The target was methyltransferase-like protein 4 from Hymenoptera: MSILLTHEDGFKEDLFNINSQYLRANQVRKIASEVSLKRDCKKSRKRKRINSPSSSSSIHRQQIQFVQQTLHNIITIAQENGFYTNSISIDYNKQARIASQQFYDDTSYDISEHFIGSNQSNTTIITKIGSNEYVIPENCTFYSYDIRDIHQKLELNCQFDFILMDPPWWNKFIRRNKSFSYKMMHNDELCKIPINNLLSINGIIAIWCTNSAAHFNDIVNVMFPTWGIKFIAKWYWVKVTQSGHVVCDFNYNEGKQPYELLIFGVLCTNQISTIPDNKLLVSVPSAIHSHKPPIAEIIKPYLIEKPNCLEIFARYLLPGWTSWGLEILKFQQLSLYNFQEFSEKKHEIETT

The starting design was an 83-residue minibinder: MSREFRDAPPLDPDVQARLDAAVRAGDELEILKLLFGARRTARDHAIARGLDNFRLRIRTEAKGRTFQILYVIPDNRLLIADV

All structures and binding effects were predictions, obtained by evaluating computer-built complexes, and none was measured.

The site spanned several elements of the target. The binder's second helix laid Leu29, Leu32, Lys33 and Phe36 against the target helix running from Asn73 to Asn81. Its third strand paired, backbone to backbone, with target Ile3 and Leu5, while side chains along and just beyond that strand reached target Phe83, Glu297 and Pro301. Each mutant was compared with the parent sequence, meaning the best design up to that point.

Predicted binding of the target deteriorated sharply after E28G. Binder Glu28, in the second helix, had only grazed target Met1, yet the mutant could not be placed reliably. Glycine is flexible and may have loosened the helix that presents the neighbouring interface residues.

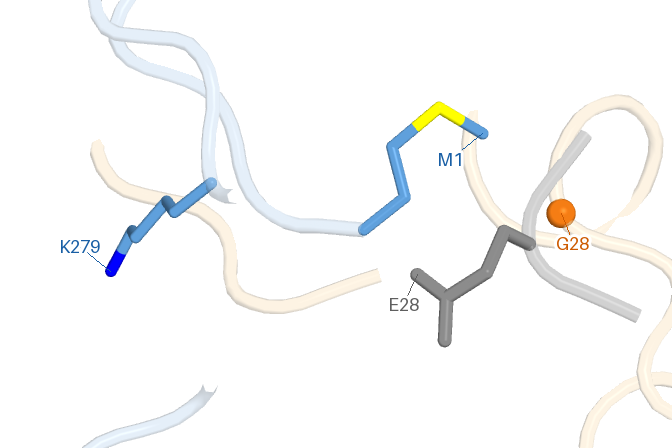
E28G, with the old side chain in gray, the new residue in orange, and target Met1 and Lys279 in blue. These views use one predicted model apiece and draw its polar contacts as dashes; the text counts only contacts that most of the models share.

Within the binder, the R65L edit greatly decreased modelled affinity. Arg65 sat in a loop with no persistent target contact, and the leucine mutant had no dependable binding orientation. The contacts did not explain this loss.

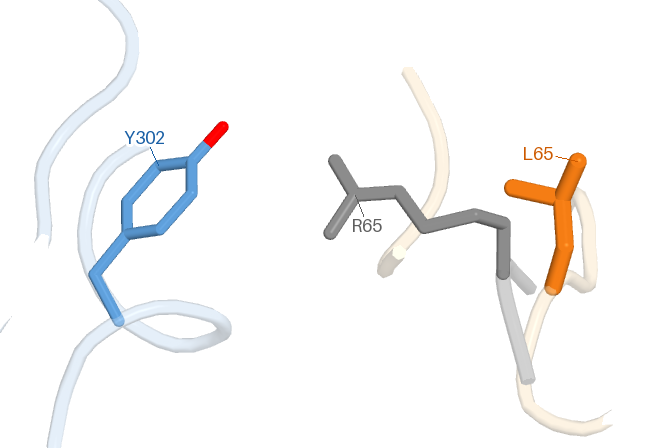
R65L, shown with target Tyr302.

Together, L70E and N76Y were expected to weaken binding severely. Leu70, in the binder's second strand, had rested on target Phe11, while Asn76, in the third, had hydrogen-bonded to target His7 and the backbone of Phe83. The mutant's placement was uncertain, and either the new charge or the bulky ring could have been responsible.

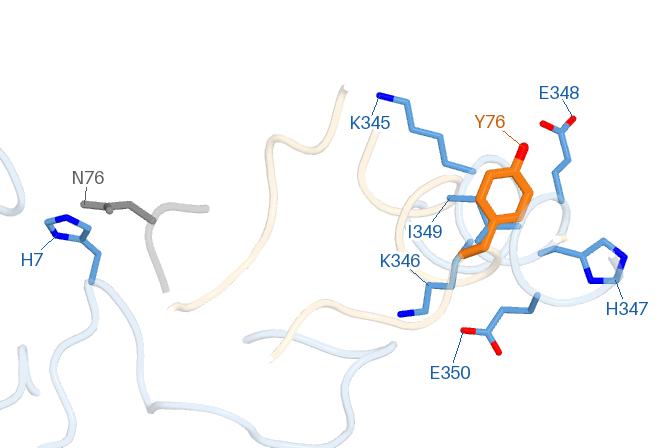
N76Y laid onto the parent's pose, with target His7 and Lys345 through Glu350.

Computed binding remained comparable after A81I. In the binder's third strand, alanine had brushed target Met1 and Ser2, and isoleucine merely brushed Ser2 and Ile3. The binder shifted, gaining a hydrogen bond from its Arg40 to target Asn81 but losing packing on target Phe11 and Met1. The edit was not kept.

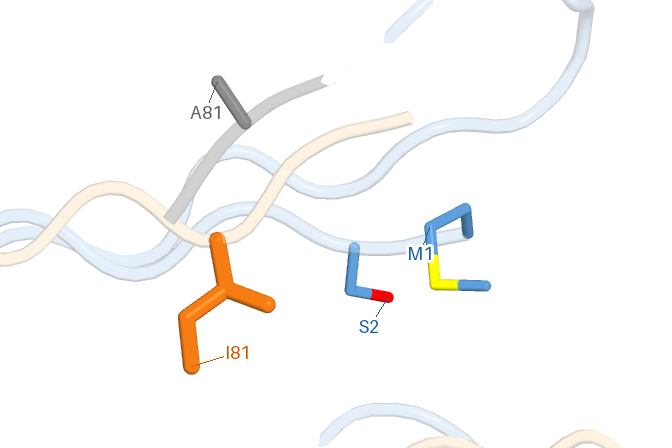
A81I beside target Met1 and Ser2.

The E28M edit decreased the binder's predicted affinity and left its position on the target unresolved. Methionine suits helices, so flexibility alone seemed unlikely to explain both losses at this position. The glutamate's charge may have mattered, although its faint contact with target Met1 offered no direct evidence.

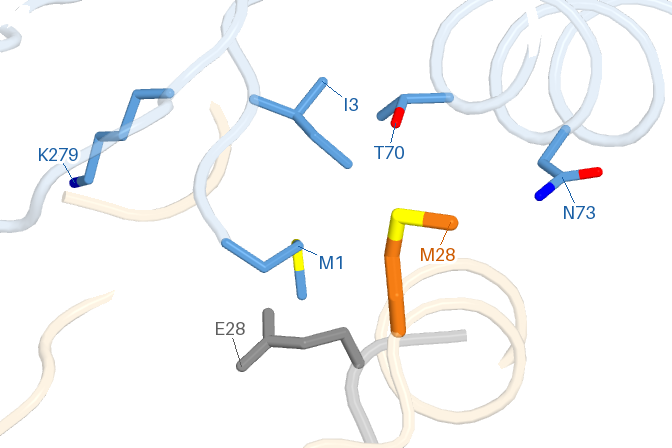
E28M with target Met1, Ile3, Thr70, Asn73 and Lys279.

A81Q was expected to improve binding greatly. Where alanine had hardly reached the target, binder Gln81 hydrogen-bonded to the backbone of target Ile298. Binder Leu70 also settled against target Glu297, while Phe5, Leu70 and Arg77 all left target Phe11. Since isoleucine had brought no gain, the benefit probably came from a polar group long enough to reach the backbone. This mutant became the parent sequence.

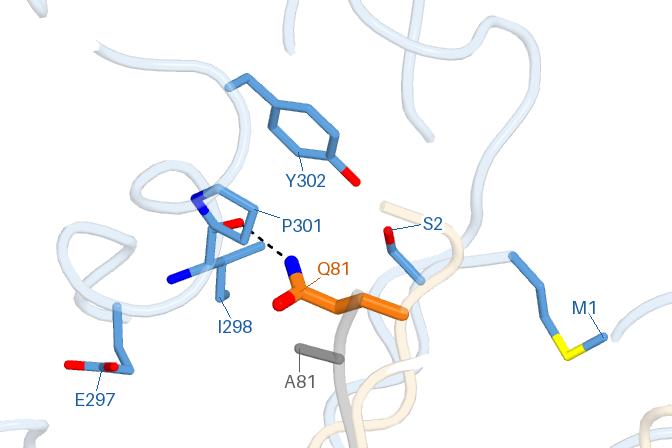
A81Q with target Met1, Ser2, Glu297, Ile298, Pro301 and Tyr302.

Modelled binding deteriorated badly after I31F and K33L, both in the second helix. Binder Ile31 had skimmed target Met1, and Lys33 had lain against target Ile77, as lysine's long hydrocarbon stem allows. No trustworthy complex emerged, and the effects of the two edits could not be separated.

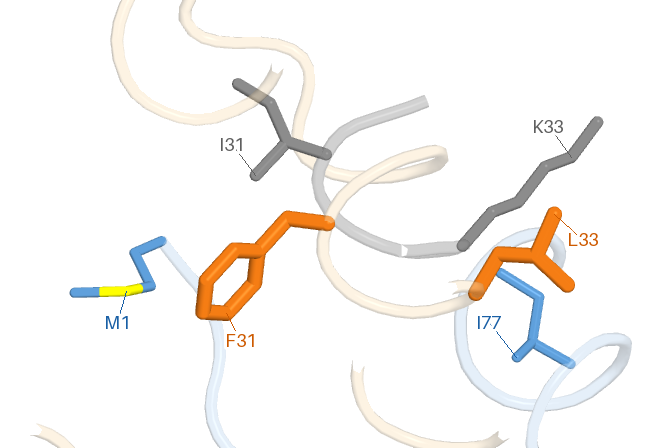
I31F and K33L with target Met1 and Ile77.

On its own, the N76Y edit strongly decreased predicted affinity. Binder Asn76 had both packed against target Phe83 and hydrogen-bonded to its backbone. Tyrosine gave up these contacts for a backbone hydrogen bond with target Thr6, and binder Leu70 lost target Glu297. The small amide apparently fitted where a large ring could not substitute, which may also have contributed to the earlier loss with L70E.

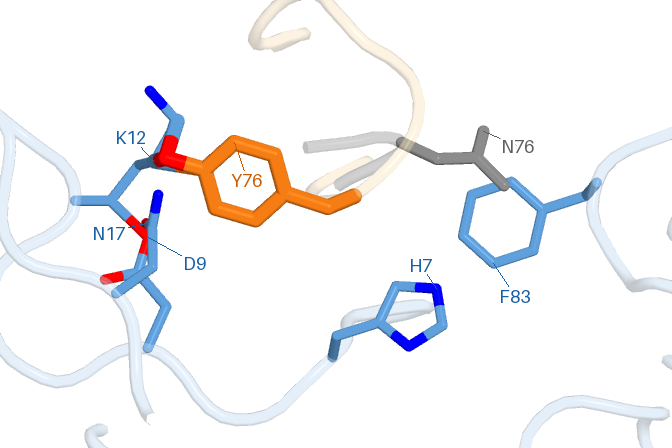
N76Y with target His7, Asp9, Lys12, Asn17 and Phe83.

The loop edits F5Y and D75T were expected to improve binding. Binder position 5 touched target Glu297 only lightly, before and after, and position 75 exchanged glancing contacts with target His7 and Asn17 for others with Glu8, Asp9 and Asn17. These contacts explained little. Removing a negative charge near acidic residues may have helped, but neither edit was tested alone. Both entered the parent sequence.

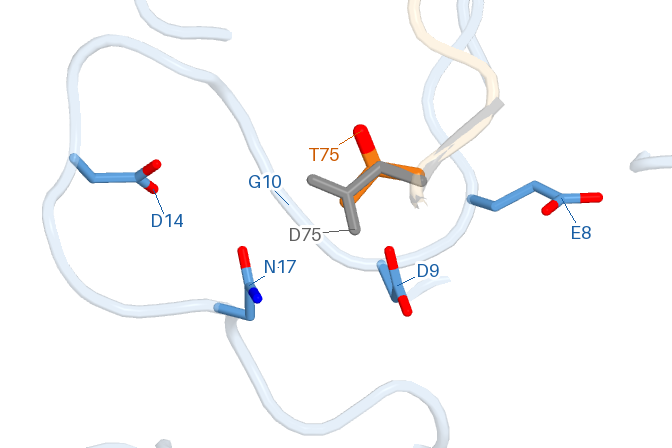
D75T with target Glu8, Asp9, Gly10, Asp14 and Asn17.

Computed binding deteriorated steeply after F36Q. From the binder's second helix, Phe36 had bridged target Leu4 in the strand and Ile77, Ala78 and Asn81 in the helix. The mutant could not be positioned with confidence, plausibly because a polar amide was a poor replacement for a ring on this largely nonpolar patch.

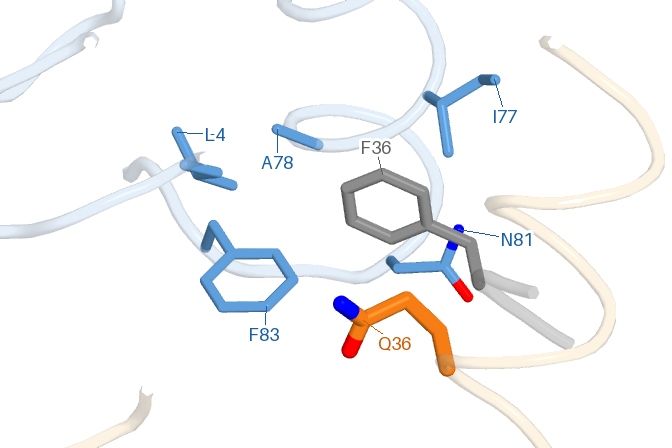
F36Q with target Leu4, Ile77, Ala78, Asn81 and Phe83.

The paired edits F36M and V83M decreased modelled affinity. Binder Met36 held the target helix and reached Phe83 but lost Leu4, while Met83, at the binder's C-terminus, lay on target Pro301 as valine had. Binder Gln81 gained target Pro301, but Leu29 lost target Ile77 and Asp82 lost its backbone hydrogen bond with target Tyr302. Removal of the ring was a plausible cause, though V83M could not be excluded.

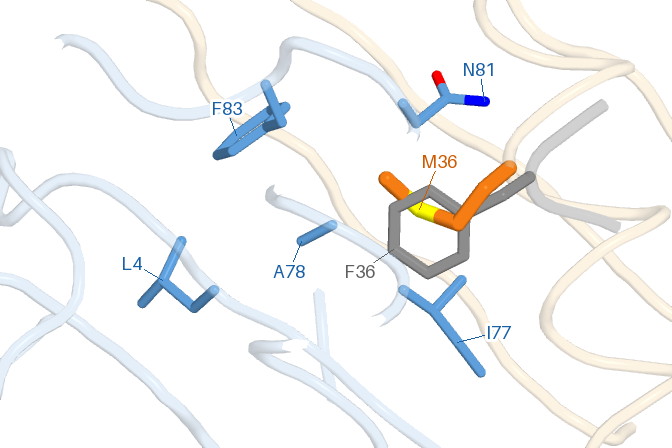
F36M with target Leu4, Ile77, Ala78, Asn81 and Phe83.

R39W was expected to improve binding. Arg39, in the binder's second helix, had hydrogen-bonded to the backbone of target Asn81, whereas tryptophan packed against both Asn81 and Phe83. Binder Arg40 now leaned on target Asn81, and Arg43 bonded to the backbone of target Gly82, although Leu29 lost target Ile77. The broad indole and these neighbouring gains probably outweighed the losses, and the edit joined the parent sequence.

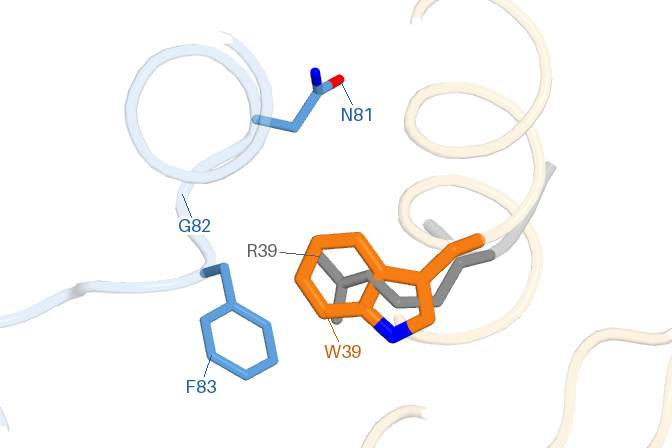
R39W with target Asn81, Gly82 and Phe83.

Predicted binding remained comparable after G37S. Glycine and serine alike barely reached target Asn81 from the second helix. Nearby contacts were reshuffled, with binder Phe36 and Arg77 trading target Leu4 and Leu5, but there was no net benefit and glycine stayed.

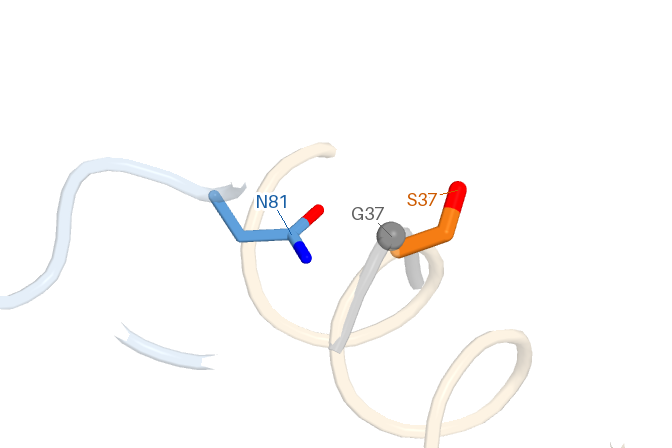
G37S beside target Asn81.

The F36Y edit did not appreciably alter computed affinity. Binder Tyr36 still covered target Ile77, Ala78 and Asn81, and met Leu5 in place of Leu4, although the binder's third strand shed some contacts. Set beside the glutamine and methionine mutants, this suggested that the aromatic ring was the useful feature. Phenylalanine was retained.

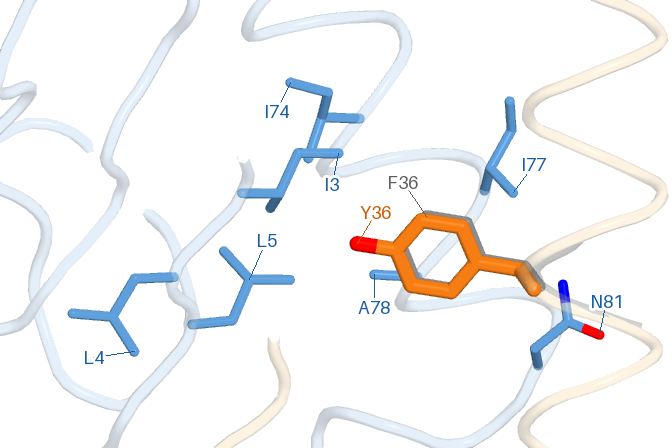
F36Y with target Ile3, Leu4, Leu5, Ile74, Ile77, Ala78 and Asn81.

R40V was expected to leave binding about as it was. Valine, in the second helix, preserved the packing on target Asn81 but could not make arginine's hydrogen bond. The bonds from binder Arg43 to target Gly82 and from binder Asn76 to target Thr6 also disappeared, so these links seemed dispensable. The parent sequence was unchanged.

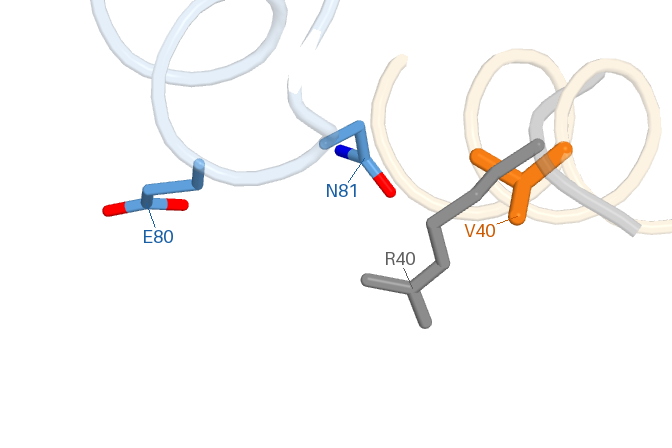
R40V with target Glu80 and Asn81.

The best design overall carried F5Y, R39W, D75T and A81Q, had a confidently modelled interface, and was predicted to bind far better than the start: MSREYRDAPPLDPDVQARLDAAVRAGDELEILKLLFGAWRTARDHAIARGLDNFRLRIRTEAKGRTFQILYVIPTNRLLIQDV

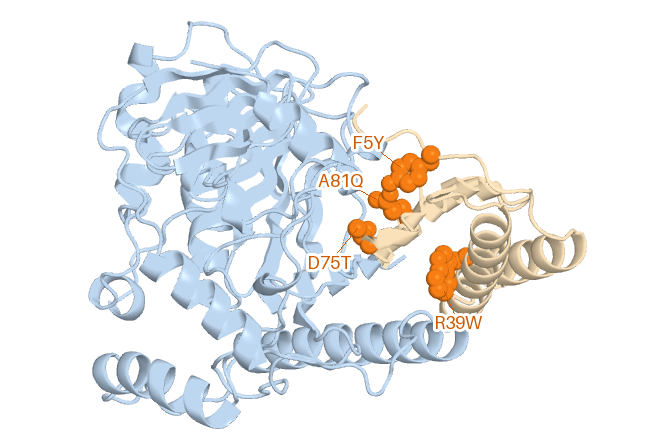
The whole final complex, with the target in pale blue, the binder in pale orange and side chains that differ from the start as orange spheres.

Against this target, the predictions favored a binder that gripped with both a helix and a strand. On the helix, they favored phenylalanine or tyrosine at position 36, covering target Ile77, Ala78 and Asn81, and tryptophan at 39, against target Asn81 and Phe83. On the strand, they favored amides able to bond to the target backbone, with Asn76 reaching target Phe83 and Gln81 reaching target Ile298. Binder Tyr5 and Thr75 were favored as a pair, and in the final model they met target Glu297 and Asp9, respectively. Binder positions 37 and 40 tolerated the replacements tried.

The predictions argued against glutamine at binder position 36, tyrosine at 76, and the pairs I31F with K33L and F36M with V83M. They also favored keeping binder Glu28 and Arg65, so a residue with little target contact was not necessarily safe to replace.